# Residue swaps in a nanobody against a DUF2969 domain protein from Vagococcus

## Target, starting design and site

The target is a DUF2969 domain-containing protein from the bacterium Vagococcus; the sequence used may be one domain of a longer protein. The binder is a nanobody, a single antibody domain of 113 residues that meets its target mainly through three loops, CDR1, CDR2 and CDR3. Both chains are numbered sequentially from their first residue.

Target sequence: MMRKNKPVEVEIKETETIKDGKTIVCHQLFIGKKMIGEVLEVDSSKYEIKSEESFVGIAKTMDQGYEEVLRNWNLHN

Starting nanobody sequence: DVQLVESGGGLVQPGGSLRLSCAASESIFSGNAMAWYRQGPGEQRELVAVILTSGITGYADSVKGRFTISRDNAKNMVYLLMSNLRPEDTAVYYCNRLRRSPWGQGTQVTVSS

The site combines one face of a helix (M62, D63, Y66, E67 and L70) with neighbouring strands (V10, E11, I12, E14, E16, T23, V25, H27, L29 and E41) and the loop residue E9. It is a greasy surface ringed by acids: I12, L29, M62 and Y66 offer hydrophobic contact, while E11, E14, E16, D63 and E67 bring negative charge.

In the starting model, CDR2 covers much of this surface. Binder V50 lies against target I12 and Y66, L52 against D63 and Y66, and T53 hydrogen-bonds to D63. From CDR3, R99 forms salt bridges with E14 and E16, while L98 sits against H27 and M62. In the framework, K64 pairs with E11.

Every verdict on binding below is a prediction drawn from the score of a modelled interface; the structures are computed too, and nothing here has been measured. Each trial is compared with the best design so far.

## Trial 1: V50F + R100D

The first trial alters CDR2 and CDR3 together. V50 fills a space beside target I12 and Y66, while R100 only grazes E41 and S44. The double swap scores far below the starting design, which stays in place. The model offers no reliable placement for either new residue. Phenylalanine is much larger than valine, and aspartate brings negative charge towards an acidic surface; either could plausibly hurt, and the pair cannot be separated.

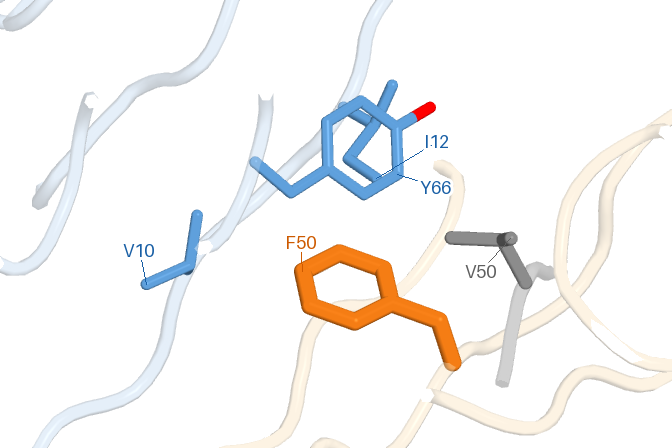
V50F in close-up, with target residues V10, I12 and Y66; the old side chain is gray, the new one orange and the target's residues blue. In every panel, a dashed line is a polar contact in that particular model; a bond that most other predictions lack is treated as absent in the text.

## Trial 2: G58S

G58, late in CDR2, has only slight contact with target V10 and I12. Serine adds a small hydroxyl group there. The result is a large predicted loss, and glycine is kept. No dependable pose comes with the serine, so its contacts cannot be read. A polar group has little to offer two hydrophobic side chains, but that alone hardly accounts for so large a drop.

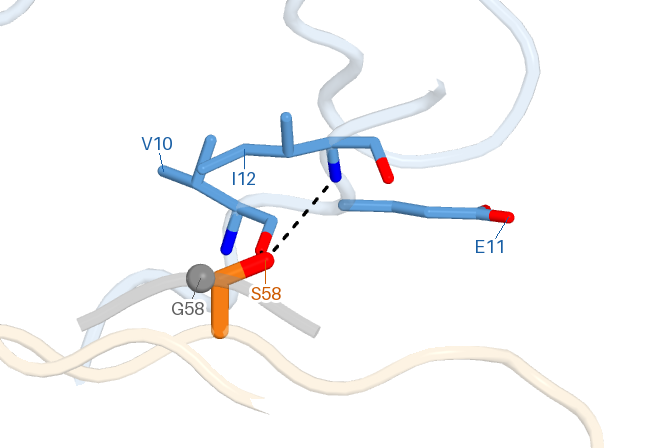
G58S in close-up, with target residues V10, E11 and I12.

## Trial 3: T53S + L98F

T53 in CDR2 holds target D63 in three ways: a hydrogen bond from its backbone, another from its side chain, and direct packing. L98 in CDR3 rests on H27 and M62. With both residues swapped, the design scores far below the best so far and is set aside. Neither new side chain is placed with confidence. Serine keeps threonine's hydroxyl but loses its methyl group, while phenylalanine adds bulk; the trial cannot say which matters more.

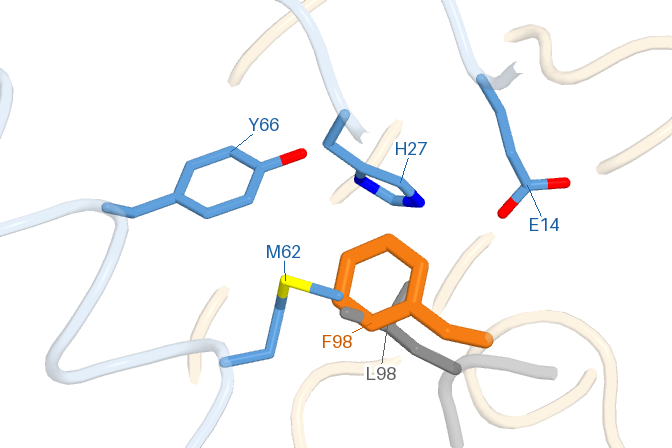
L98F in close-up, with target residues E14, H27, M62 and Y66.

## Trial 4: T57Y

T57 sits in CDR2 and makes only marginal contact with target V10. Tyrosine is a far larger replacement. This time there is a plain predicted loss, and T57 remains. Y57 does gain contacts, with backbone-to-backbone hydrogen bonds to V8 and V10 and packing against E9. Elsewhere, however, binder Y37 loses its hydrogen bond to E14, and R99 no longer packs on V25. The likely reading is that the bulky ring gains contact at the edge at the expense of better contacts elsewhere.

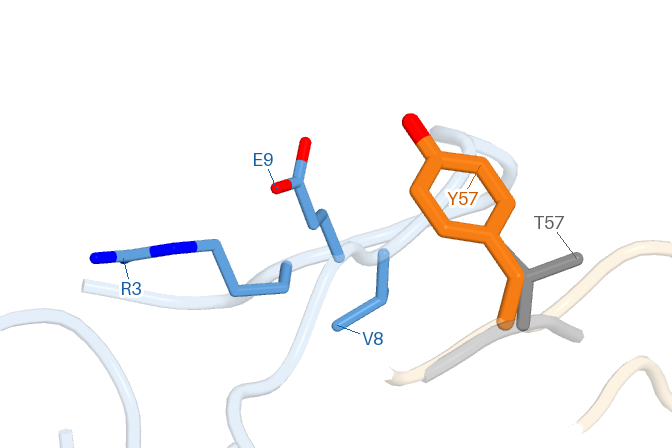
T57Y in close-up, with target residues R3, V8 and E9.

## Trial 5: V50Y

Here V50, the CDR2 residue against target I12 and Y66, is changed alone. Tyrosine keeps an aromatic ring's size and adds a hydroxyl group. The swap scores far below the best design so far, so valine stays. No trustworthy arrangement of Y50 emerges. Since nothing else changes, the predicted loss belongs to this swap, and the probable cause is limited room for a large side chain.

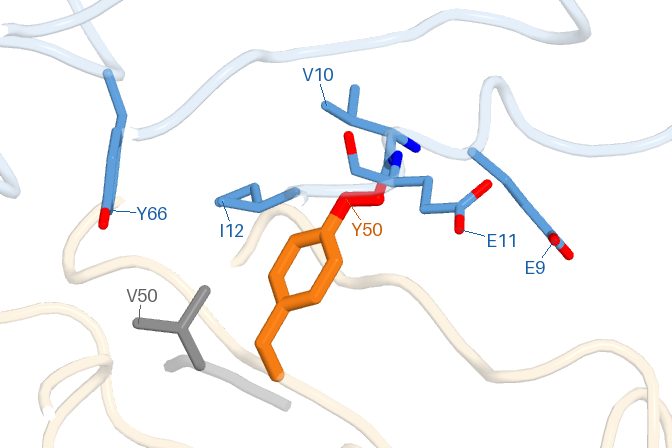
V50Y in close-up, with target residues E9, V10, E11, I12 and Y66.

## Trial 6: S54T + L98Y

S54 in CDR2 hydrogen-bonds to target E67, and L98 in CDR3 packs against H27 and M62. Threonine would keep a hydroxyl group at 54, while tyrosine would put a larger, partly polar ring at 98. Together they bring a large predicted loss, and neither is carried forward. Both new residues lack a confident position in the model. Added bulk is common to the two swaps and may be the problem, but the blame cannot be divided.

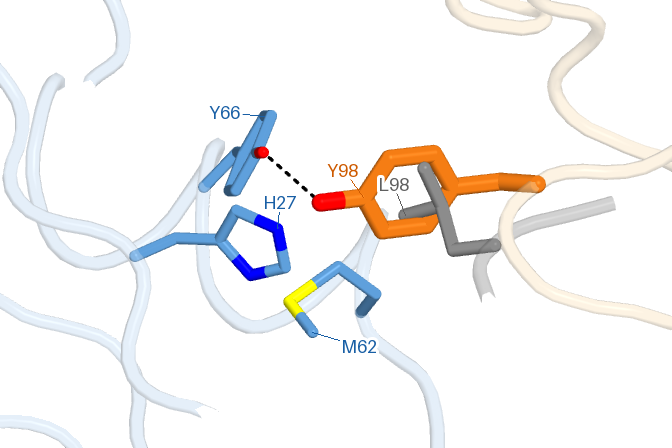
L98Y in close-up, with target residues H27, M62 and Y66.

## Trial 7: G58L + R100K

This trial returns to G58, with its faint contact to target V10 and I12, and to R100, which skims E41 and S44. The pair gives a predicted gain and becomes the best design so far, so L58 and K100 are both carried forward. L58 now packs on V10, I12 and L29, and the K100 side chain hydrogen-bonds to the backbone of S44 and to Y47. L98 also reaches Y66, though V50 loses I12. A greasy side chain suits the hydrophobic strand residues, but the two swaps share the credit.

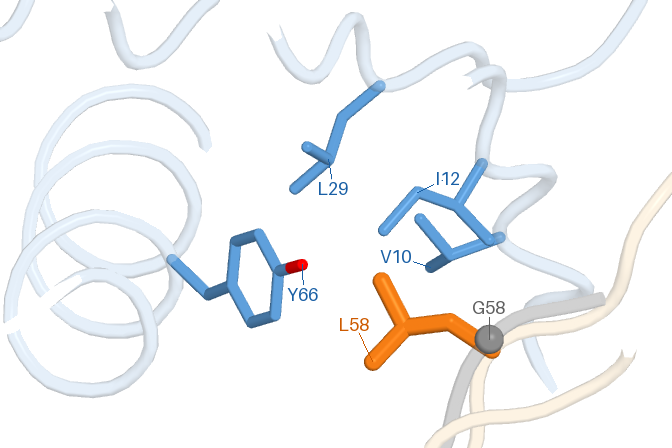
G58L in close-up, with target residues V10, I12, L29 and Y66.

## Trial 8: R99Y

In the new best design, CDR3 residue R99 forms a salt bridge with target E14 and packs on V25. Tyrosine could still offer a ring to V25, but it has no positive charge. The model predicts a large loss, and R99 is retained. Y99 has no well-supported pose. Losing the positive charge opposite an acid is the likeliest explanation.

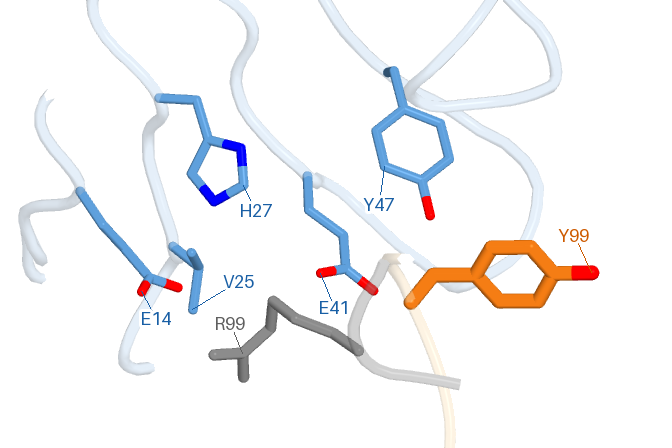
R99Y in close-up, with target residues E14, V25, H27, E41 and Y47.

## Trial 9: V50D + R99N

V50 now packs on target Y66, while R99 pairs with E14 and touches V25. The swaps put an acid at 50 and a neutral amide at 99. Far below the best design so far is where this pair scores, and both original residues stay. Neither replacement settles into a confident position. Aspartate trades a hydrophobic contact for a charge, and asparagine gives up the salt bridge; each is a reasonable suspect, and the trial does not choose between them.

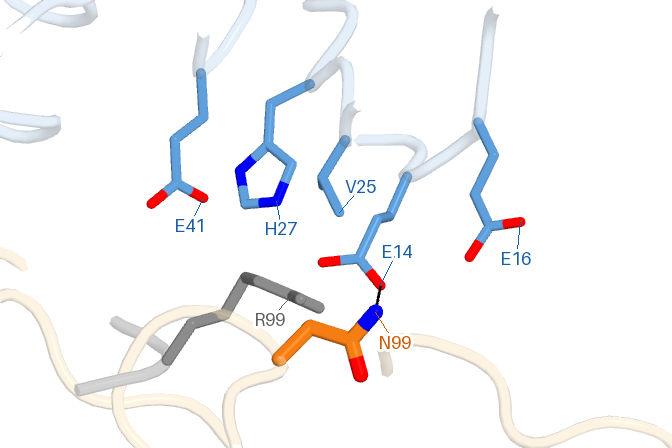
R99N in close-up, with target residues E14, E16, V25, H27 and E41.

## Trial 10: L98W

L98, in CDR3, packs on target D63 and Y66 in the current best design. Tryptophan is the largest side chain available. Alone, it produces a plain predicted loss, and leucine stays. Yet W98 spreads over V25, H27, E41, Y47 and M62, and binder Y37, L47 and T53 each gain a contact as well. The one listed loss is a backbone hydrogen bond between Y59 and V10. These contacts do not explain the lower score; a cost in fitting so large a ring is possible.

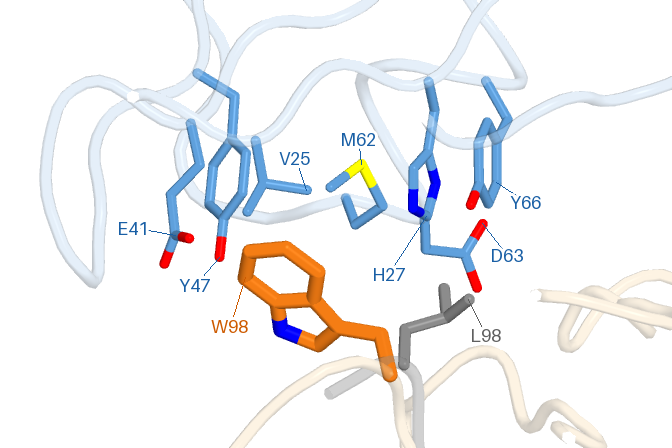
L98W in close-up, with target residues V25, H27, E41, Y47, M62, D63 and Y66.

## Trial 11: N32Y + L52Y

N32 in CDR1 has slight contact with target D63, and L52 in CDR2 packs on Y66 and E67. Two tyrosines take their places. A large predicted loss follows, and neither is kept. The model cannot place either ring with confidence. Two bulky rings facing the same helix may simply be hard to accommodate, though the trial does not show which one does the harm.

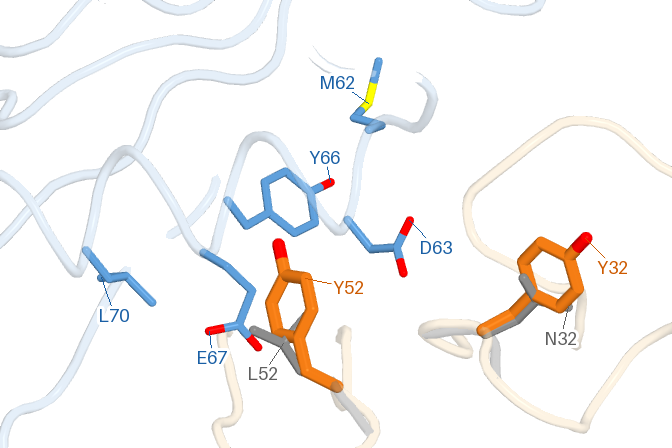
L52Y and N32Y laid onto the earlier design's pose, with target residues M62, D63, Y66, E67 and L70.

## Trial 12: V50W + L52Y

Both swaps fall in CDR2, where V50 packs on target Y66 and L52 on Y66 and E67. Tryptophan and tyrosine replace these two aliphatic side chains. The pair scores far below the best design so far, which is unchanged. Again there is no reliable pose for either residue. Crowding against the helix is the simplest inference, with responsibility shared between the two.

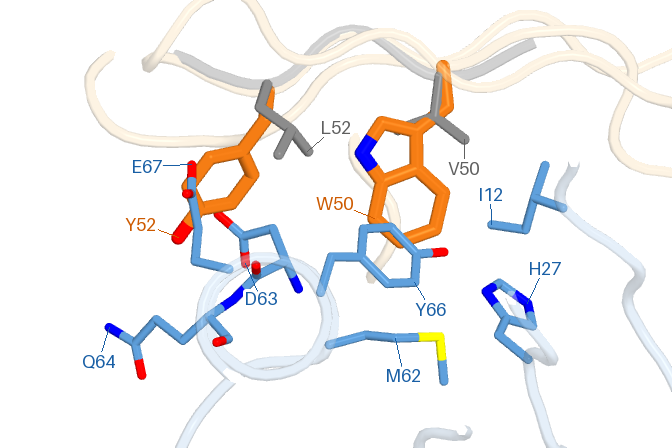
V50W and L52Y laid onto the earlier design's pose, with target residues I12, H27, M62, D63, Q64, Y66 and E67.

## Trial 13: N32G + A33L

Attention moves to CDR1. N32 lightly touches target D63, while A33 packs on D63 and hydrogen-bonds to it through its backbone. The double swap brings a predicted gain and is the new best design, with G32 and L33 joining L58 and K100. L33 keeps the backbone hydrogen bond and now packs on M62, D63 and Y66; G32 touches D63 as lightly as asparagine did. Some contacts made by Y59, D61 and L98 disappear. Leucine's larger hydrophobic surface probably suits M62 and Y66, but N32G may contribute too.

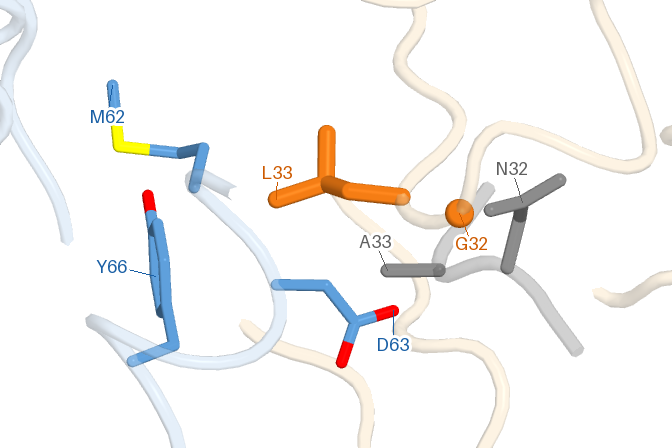
A33L and N32G in close-up, with target residues M62, D63 and Y66.

## Trial 14: G31A + L52F

G31 in CDR1 has no steady contact with the target. L52 packs on target D63, Y66 and E67. Alanine adds one methyl group at 31, and phenylalanine puts a ring at 52. The outcome is a large predicted loss, so both residues revert. No confident pose is available for either. The ring replaces a side chain with established contacts and is the more obvious suspect, but G31A is not cleared.

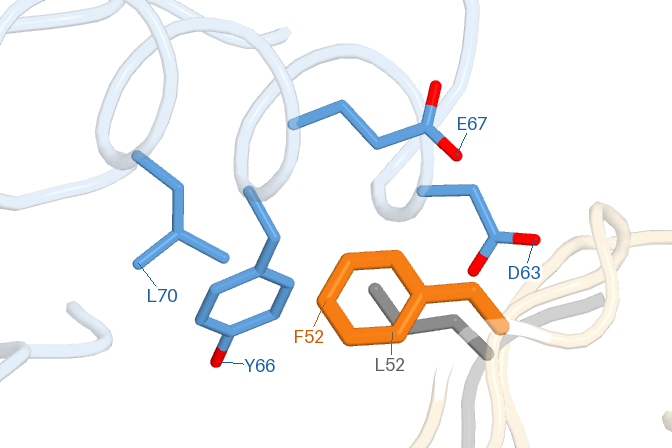
L52F in close-up, with target residues D63, Y66, E67 and L70.

## Trial 15: V50L

V50 again packs on both target I12 and Y66. Leucine is the mildest swap tried here, still aliphatic and only one carbon larger. Even so, it scores far below the best design so far, and valine holds its place. L50 is modelled against the same two residues, I12 and Y66, so the contacts do not explain the result. Little tolerance for extra size is a possible reason.

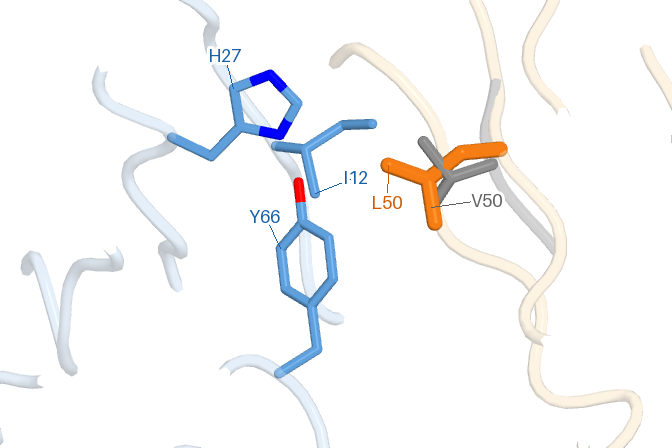
V50L in close-up, with target residues I12, H27 and Y66.

## Trial 16: L58I + R99V

L58 packs on target V10, I12, L29 and Y66, while R99 packs on E14 and forms a salt bridge with it. Isoleucine has the same size as leucine but a different shape; valine removes the charge at 99. There is a large predicted loss, and neither swap is adopted. I58 still covers V10, I12 and Y66 and adds E11, but it loses L29. V99 meets only V25. The missing salt bridge is a likely contributor, although the change of shape at 58 cannot be excluded.

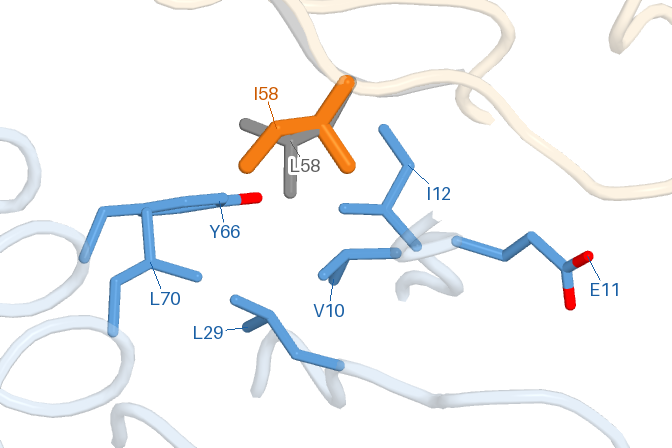
L58I in close-up, with target residues V10, E11, I12, L29, Y66 and L70.

## Trial 17: T53I + L98Y

T53 holds target D63 through backbone and side-chain hydrogen bonds and by packing; L98 packs on Y47 and M62. Isoleucine has no hydroxyl group, whereas tyrosine supplies one at 98. The pair scores level with the best design so far, so the earlier residues stay. I53 keeps only the backbone hydrogen bond to D63. Y98 retains both packing contacts and adds a hydrogen bond to Y47. The new polar contact may offset the one lost, but the pairing leaves this open.

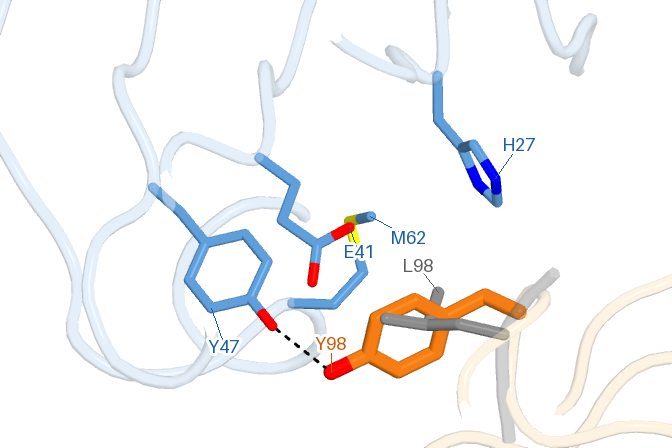
L98Y in close-up, with target residues H27, E41, Y47 and M62.

## Trial 18: L98G

L98 still packs on target Y47 and M62. Glycine removes the whole side chain. This gives a predicted gain, and G98 enters the best design so far alongside G32, L33, L58 and K100. G98 has no steady contact with the target, and L52 loses its packing on D63. K100, however, now packs on E41, where its positive charge is a natural match for the acid. That one gain does not fully explain the better score; relief from crowding in CDR3 may also help.

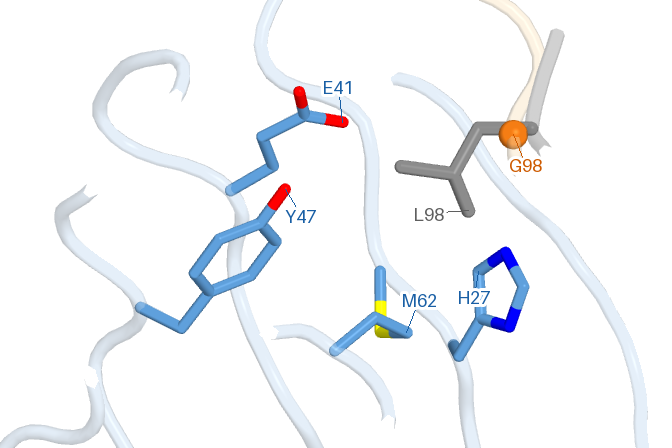
L98G in close-up, with target residues H27, E41, Y47 and M62.

## Trial 19: L52F

L52 in CDR2 packs on target Y66 and E67. Phenylalanine is tested here with no companion swap. It scores far below the best design so far, and leucine remains. F52 has no dependable pose. The predicted loss is attributable to this swap alone, and the likely reason is that a rigid ring is a poor substitute for leucine's smaller, more flexible side chain.

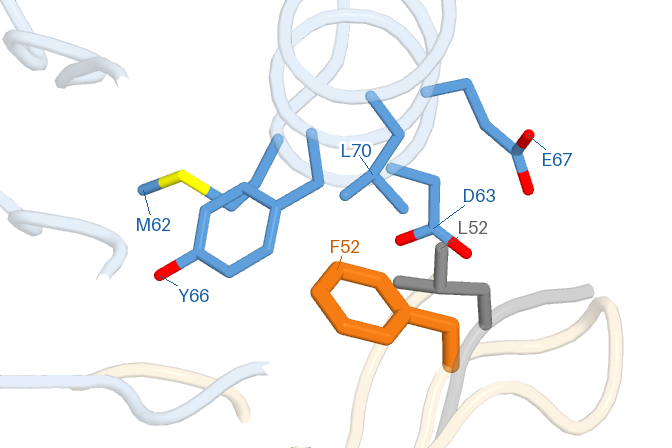
L52F in close-up, with target residues M62, D63, Y66, E67 and L70.

## The overall best design

The overall best is the design from trial 18, which carries N32G, A33L, G58L, L98G and R100K. It scores far above the starting design, and its modelled interface is confident.

Final nanobody sequence: DVQLVESGGGLVQPGGSLRLSCAASESIFSGGLMAWYRQGPGEQRELVAVILTSGITLYADSVKGRFTISRDNAKNMVYLLMSNLRPEDTAVYYCNRGRKSPWGQGTQVTVSS

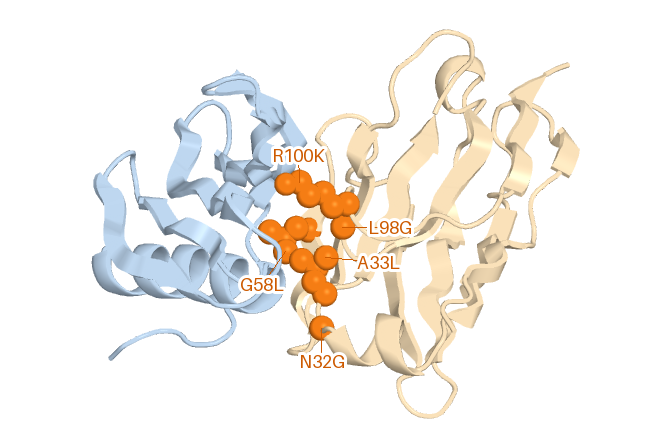
The whole final complex, with the target in pale blue, the binder in pale orange and the side chains that differ from the start as orange spheres.

## What this target wants from a binder

The predictions favor compact aliphatic side chains over the greasy part of the site. Position 50 wants valine: every replacement tried scores far lower, including tyrosine and leucine on their own. Position 52 wants leucine; phenylalanine alone brings a large predicted loss, and both pairs containing tyrosine also fail to improve the score. Leucine at 33, against target M62, D63 and Y66, and at 58, against V10, I12 and Y66, each arrives in a favorable pair, so the credit is shared. Serine at 58 is strongly disfavored.

The acidic rim calls for positive charge. R99 faces E14 and E16, and all three trials that remove its charge score far lower, one of them with no other change. K64 pairs with E11 throughout. At 100, lysine belongs to a favorable pair and aspartate to an unfavorable one, which fits the charge pattern without proving it.

Around D63 and E67, small hydroxyl side chains serve well. T53 and S54 hydrogen-bond to these acids in the final model, though the trials there are all paired, and T53I with L98Y costs nothing overall.

Finally, more contact is not always better. Tyrosine at 57 and tryptophan at 98 both add contacts and score lower, whereas glycine at 98 gives up its own and scores higher. For this site, the predictions favor keeping CDR3 slim at 98, avoiding large rings at 50 and 52, and keeping a positive charge at 99.